A binder at this site faces a mixed chemical problem: a helix and its neighboring loops present arginines, glutamates and hydrophobic side chains close together. The target is the host cell division inhibitor Icd-like protein from Alphaproteobacteria, possibly a single domain of it, and the binder is an antibody Fv. All structures and outcomes here are predictions, untested by experiment.

Target: MSRIPVKPFLITKDEQGMFRLTVRVTRFNSQNYPLVTATLQDETFKTMAATRAFAREFFGAEPGQYATK

Starting design: VH: EVKLEESGGGLVQPGGSMKLSCVASGFTFKEEWMNWVRQSPEKGLDWVAEIAGELDGYVTHYAESVKGRFTISRDDSKNSVYLQMNNLRPEDTGIYYCTPGPGSFSYWGQGTLVTVSA VL: DVVMTQTPLSLPVSLGDQASISCRSSQSLVVRNGINLLHWFLQKPGQSPKLLIYKASNRASGVPERFSGSGSGTDFTLKISRVEAEDLGVYFCSQNRNGTTTFGGGTKLEIK

This is the structural model for those sequences.
Amino acid sequence: MSRIPVKPFLITKDEQGMFRLTVRVTRFNSQNYPLVTATLQDETFKTMAATRAFAREFFGAEPGQYATK
Amino acid sequence: EVKLEESGGGLVQPGGSMKLSCVASGFTFKEEWMNWVRQSPEKGLDWVAEIAGELDGYVTHYAESVKGRFTISRDDSKNSVYLQMNNLRPEDTGIYYCTPGPGSFSYWGQGTLVTVSA
Amino acid sequence: DVVMTQTPLSLPVSLGDQASISCRSSQSLVVRNGINLLHWFLQKPGQSPKLLIYKASNRASGVPERFSGSGSGTDFTLKISRVEAEDLGVYFCSQNRNGTTTFGGGTKLEIK
């Protein structure tokens, strides 16, 4: 069983159809169970690409670090 | 296994042009940002250009020293990235590497030597 | 432009010694989530550079635990707890804050 963190940049749509970014940090406790802290960012975006650009500029996001669910 | 193979370097006179190629394998090429980084004894490591992957709209960025003279491009169907270099100067001399990833350049090729000399 | 300054330029050591290499940036490299966009590379003689540490403190795949990175903001350190012959070469730091990448001038680790 591997210690696999969740992807740190979750991109979802809100009820108005705008994109939102949630930044997730995975840590593992002394028993190797994952502990995930999720922080929804205040900003909203019209497109997936704009959300990814924000994540790159302000969080150093890399191509394989995104999830949508 | 990741492989990166640069080619196209050689000797060129100042003011000349040259096009570099890099063929990659072992990773999902169309998703990765690709870069050219050069190295010379006088200037050390010097980032030249980047091109984003498909999901980031293929946006490009250039070092100020090459802006307007160099053009990075890619062909995802060939797993290839290119660097068109125009109006070459002696300070462009160096070994040119291609490498994936913004900033944390995880794999490097062997490089191709570009010599700009009268 | 973010200027990266490495010290020392040359670091002679004996095998088994601890080595410490400094990298200083002219601007803060911390981003909103507390991550520092600072990376370390090793170039062994006759080879291409190879990623060693990314985002200040994360070892790249296959990098031994004797390598550790630390620091935040503008001051960063790479430590090798017990130098081995395979560690010899030139160490570079780099940053990619704000979409541009710049490298330090390098530190040559060599056996005295």

Binder residues are marked HC (heavy chain) or LC (light chain), and unmarked residues belong to the target. Numbering is sequential along each chain.

## Mutant 1

Problem: How does HC K30S/LC G99H, in CDR-H1 and CDR-L3, compare with the starting design?

Solution: Predicted stability is about the same, so the starting design stays. HC 30 makes no lasting target contact as lysine or serine, and the histidine, replacing an unengaged glycine, only grazes R56.

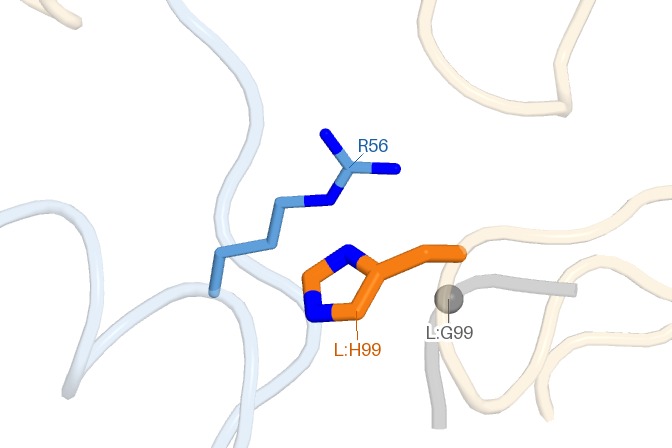
LC G99H near target R56, with old side chains gray, new ones orange and target residues blue. These views use one predicted model apiece and draw its polar contacts as dashes; a bond that most other predictions lack is treated as absent in the text.

## Mutant 2

Problem: What does HC A52G do in CDR-H2?

Solution: It is predicted to stabilize the complex greatly and becomes the best design so far. Neither residue holds the target, but HC P102 gains packing against R56. Removing the methyl group may let the loops settle differently.

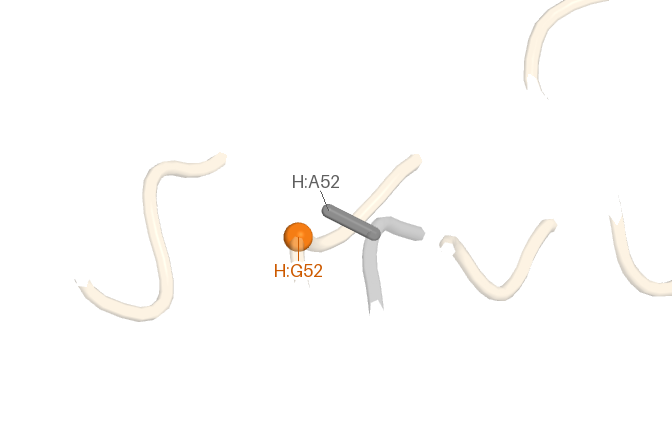
HC A52G, with no target residue close enough to draw.

## Mutant 3

Problem: What follows from LC V31N in CDR-L1?

Solution: This substitution is predicted to destabilize the complex severely and is dropped. The valine rests against F58 and F59, whereas the mutant cannot be reliably placed on the target. A polar amide probably suits this aromatic patch poorly.

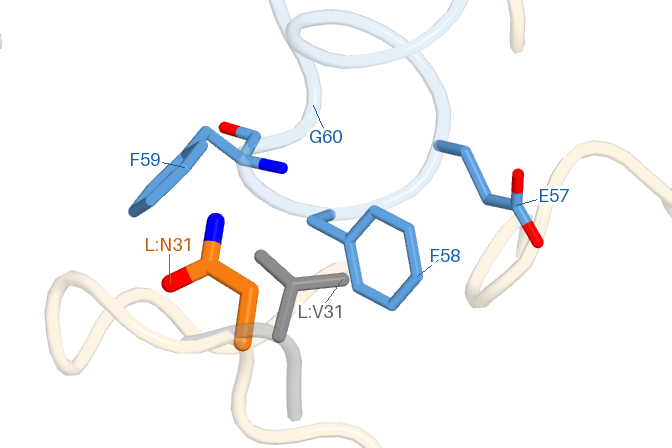
LC V31N beside target E57, F58, F59 and G60.

## Mutant 4

Problem: How does HC S104Y fare in CDR-H3?

Solution: Predicted stability hardly moves, and the serine stays. Tyrosine keeps the hydrogen bond to E62 and adds packing there, but HC P102 loses R56, perhaps offsetting the gain.

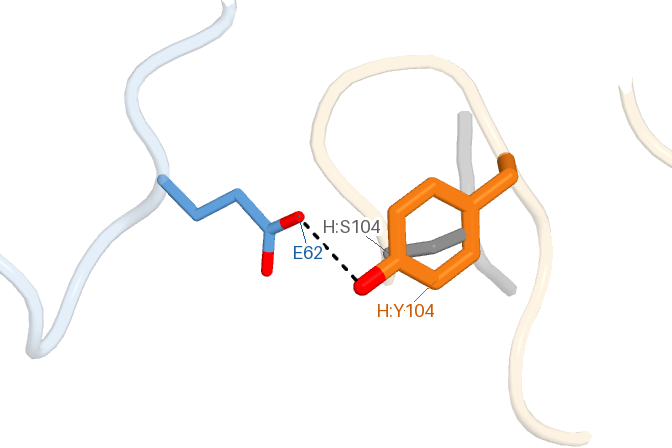
HC S104Y beside target E62.

## Mutant 5

Problem: What happens with HC S104N/LC G99H?

Solution: The pair is predicted to stabilize the complex and joins HC A52G in the best design so far. Asparagine hydrogen-bonds to E62 as serine does, and LC 99 skims R56 before and after. These contacts do not explain the gain, and neither substitution is tested alone.

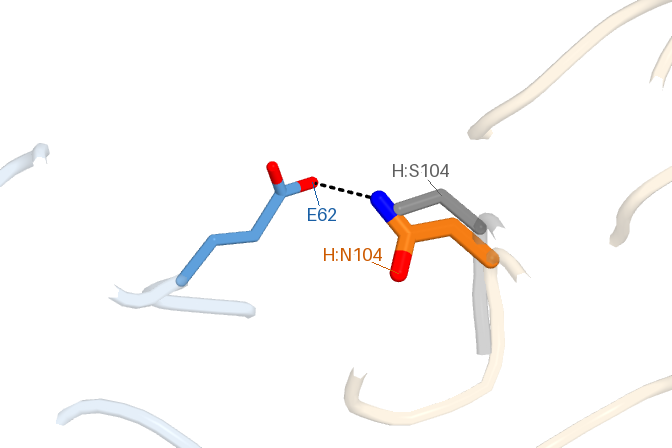
HC S104N beside target E62.

## Mutant 6

Problem: What is the effect of LC L37Y in CDR-L1?

Solution: A large predicted destabilization rules it out. Leucine just brushes G60, while tyrosine presses against it and hydrogen-bonds to the backbone of R56, E57 and G60. However, LC V31 loses F59, suggesting that the bulky ring disturbs the neighboring hydrophobic fit.

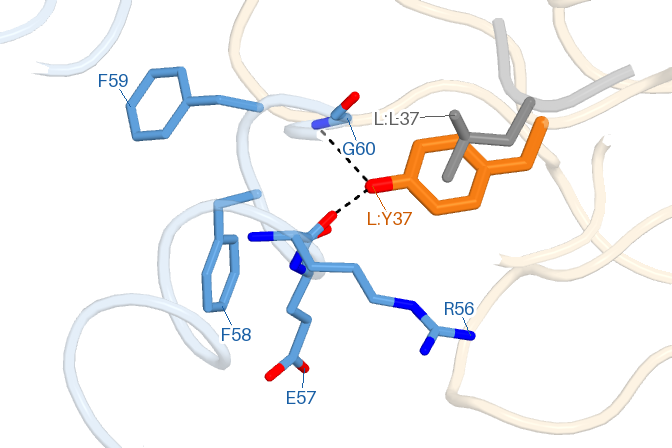
LC L37Y beside target R56, E57, F58, F59 and G60.

## Mutant 7

Problem: How does HC W33D/D56Q, in CDR-H1 and CDR-H2, compare?

Solution: It is predicted to destabilize the complex and is set aside. HC 33 trades ring packing against R56 and P63 for a salt bridge to R56. At HC 56, the salt bridge to R52 becomes a hydrogen bond, and HC E32 also loses P63. Either substitution could be responsible.

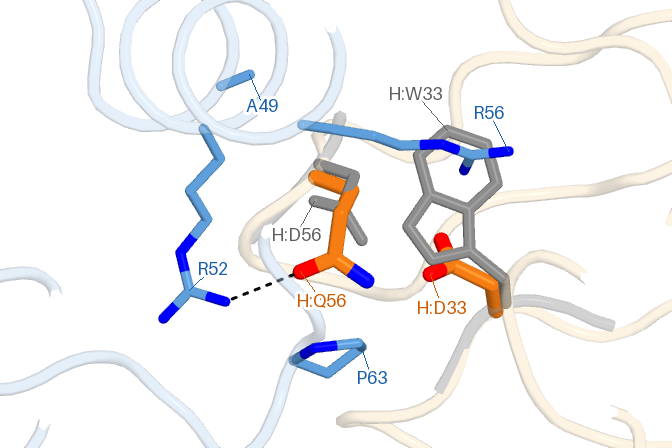
HC W33D/D56Q with target A49, R52, R56 and P63.

## Mutant 8

Problem: What does HC E31I/LC Y54I do in CDR-H1 and the LC framework?

Solution: The complex is predicted to be about as stable, so neither is kept. HC I31 leans on P63, which the glutamate only grazes, but HC W33 loses that contact. LC 54 stays marginal to E62. LC R32 gains a hydrogen bond to Q41, and LC K55 shifts its packing from E62 to G60.

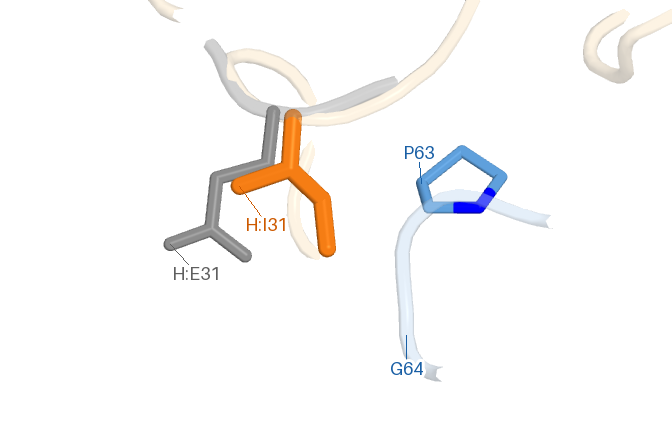
HC E31I near target P63 and G64.

## Mutant 9

Problem: What comes of HC P102G/LC K55S, in CDR-H3 and CDR-L2?

Solution: Together they are predicted to destabilize the complex, and both are discarded. Proline's packing against R56, E62 and P63 gives way to a backbone hydrogen bond to E62. Serine loses the lysine's salt bridge to E62 and hydrogen bond to the G60 backbone. HC N104, LC V31 and LC R32 also lose contacts, so the damage seems to spread, though its source is unresolved.

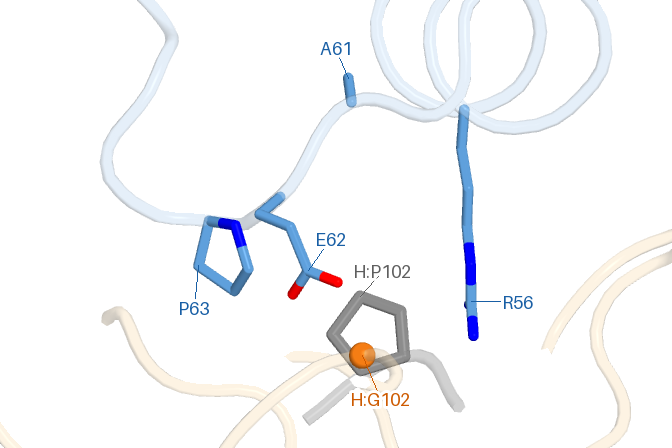
HC P102G with target R56, A61, E62 and P63.

## Mutant 10

Problem: How does HC W33F/LC R32E, in CDR-H1 and CDR-L1, fare?

Solution: No real change in stability is predicted, and the pair is not adopted. Phenylalanine covers R56 and P63 as tryptophan does. LC 32 loses its E43 salt bridge and F54 contact, but keeps its backbone hydrogen bond to F58 and its packing against F58 and F59. LC H99 newly engages R56 and E57, which may compensate.

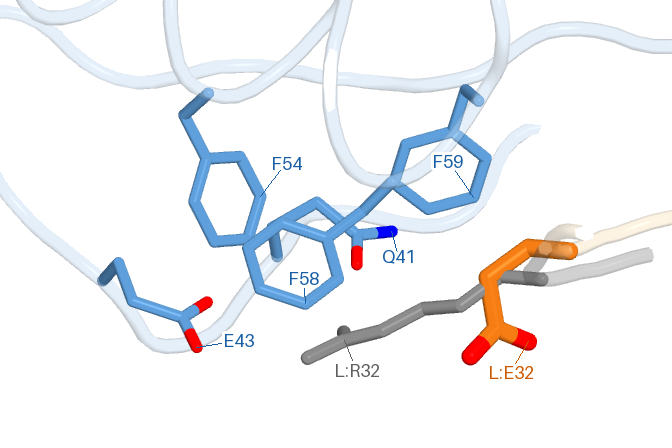
LC R32E with target Q41, E43, F54, F58 and F59.

## Mutant 11

Problem: What does LC I35Y do in CDR-L1?

Solution: It leaves predicted stability essentially unchanged and is not kept. Both side chains merely skim F59, so the ring finds little new surface.

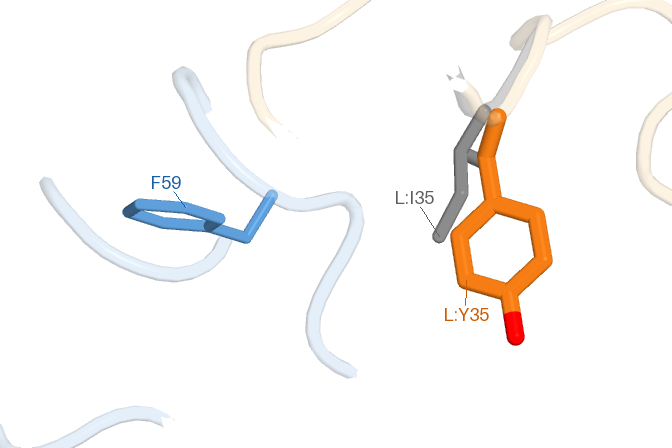
LC I35Y near target F59.

## Mutant 12

Problem: What follows from HC D56Y/LC K55R, in CDR-H2 and CDR-L2?

Solution: This mutant is predicted to destabilize the complex sharply and is rejected. Tyrosine lies against R52, A53 and Y66 and hydrogen-bonds to Y66, but gives up the R52 salt bridge. Arginine keeps the E62 salt bridge without the lysine's G60 hydrogen bond. HC P102 loses E62 and P63, and HC L55 loses M48. New hydrogen bonds elsewhere apparently cannot compensate, and neither substitution can be singled out.

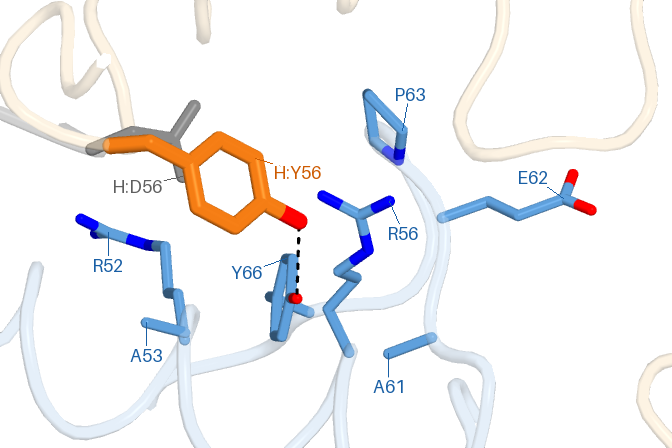
HC D56Y with target R52, A53, R56, A61, E62, P63 and Y66.

## Mutant 13

Problem: How does LC N98D fare in CDR-L3?

Solution: The prediction is about level, so the asparagine remains. Its faint contact with E57 disappears, perhaps through repulsion between the acids, while LC L37 settles against G60.

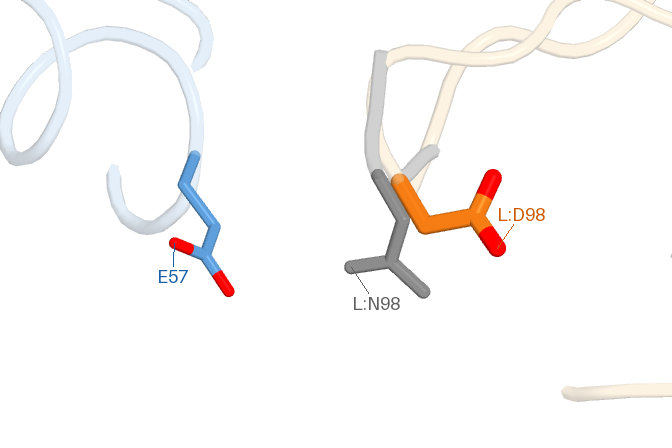
LC N98D near target E57.

## Mutant 14

Problem: What does LC R32E do alone?

Solution: Predicted stability holds steady, and the arginine stays. The E43 salt bridge and F54 contact go, and LC N33 loses F59. The backbone bond to F58 and packing against F58 and F59 survive, suggesting that charge matters little here.

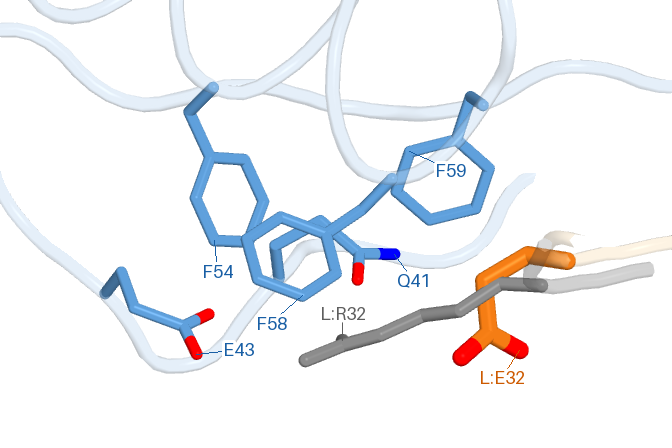
LC R32E with target Q41, E43, F54, F58 and F59.

## Mutant 15

Problem: What is the effect of HC G57E in CDR-H2?

Solution: It is predicted to be roughly neutral and is left out. Glutamate rests on A49, which glycine only approaches, and LC R32 gains a hydrogen bond to Q41. HC L55 loses M48, possibly cancelling these gains.

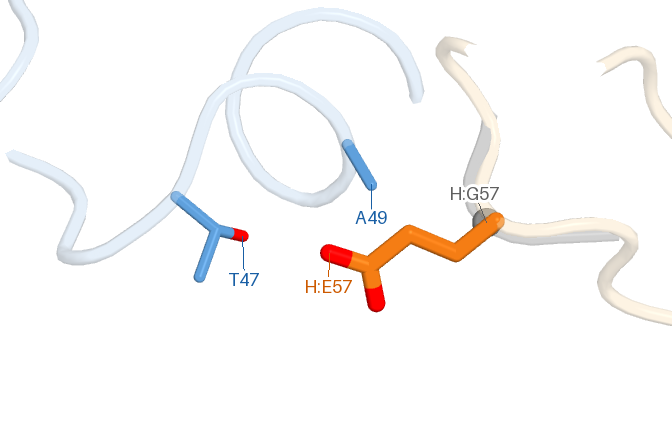
HC G57E near target T47 and A49.

## Mutant 16

Problem: How does HC E32V/W33E, in CDR-H1, compare?

Solution: The pair is predicted to destabilize the complex heavily and is dropped. Valine preserves the P63 contact at HC 32, while HC 33 exchanges packing against R56 and P63 for a salt bridge to R56. With mutants 7 and 10, this suggests that a ring suits HC 33 better than an acid, although each includes another substitution.

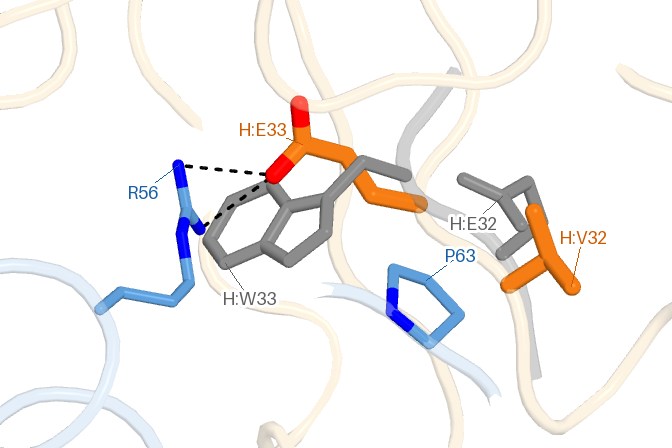
HC E32V/W33E with target R56 and P63.

## What this target wants

The overall best is mutant 5, carrying HC A52G/S104N/LC G99H. Its interface is modelled with confidence, and it is predicted to stabilize the complex greatly relative to the start.

Final design: VH: EVKLEESGGGLVQPGGSMKLSCVASGFTFKEEWMNWVRQSPEKGLDWVAEIGGELDGYVTHYAESVKGRFTISRDDSKNSVYLQMNNLRPEDTGIYYCTPGPGNFSYWGQGTLVTVSA VL: DVVMTQTPLSLPVSLGDQASISCRSSQSLVVRNGINLLHWFLQKPGQSPKLLIYKASNRASGVPERFSGSGSGTDFTLKISRVEAEDLGVYFCSQNRNHTTTFGGGTKLEIK

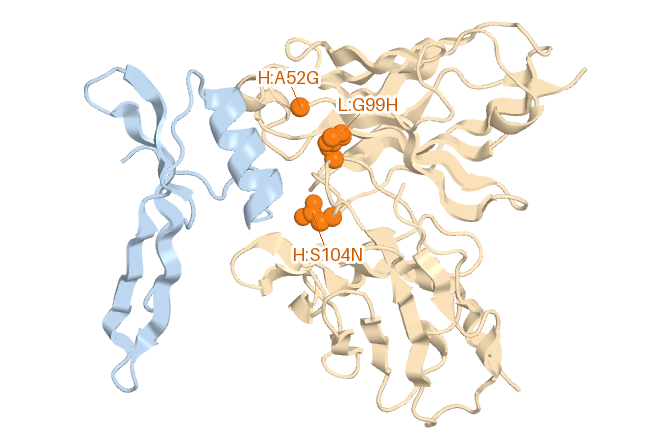
The final complex, with the target pale blue, the binder pale orange and side chains that differ from the start as orange spheres.

The predictions favor nonpolar surfaces at the core: an aromatic ring at HC 33 and proline at HC 102 against R56 and P63, and valine at LC 31 against F58 and F59. Around them, the best design pairs HC D56 with R52, HC E50 with R56, and LC K55 with E62 and the G60 backbone. It also has asparagine at HC 104 to hydrogen-bond to E62, and histidine at LC 99. Glycine at HC 52 gives the clearest predicted gain, apparently indirectly, while LC 32 tolerates either charge.

The predictions disfavor asparagine at LC 31 and tyrosine at LC 37. Less certainly, since the evidence comes from paired substitutions, they disfavor acids at HC 33 and replacing HC D56, HC P102 or LC K55. New hydrogen bonds and salt bridges do not appear to repay the loss of existing packing.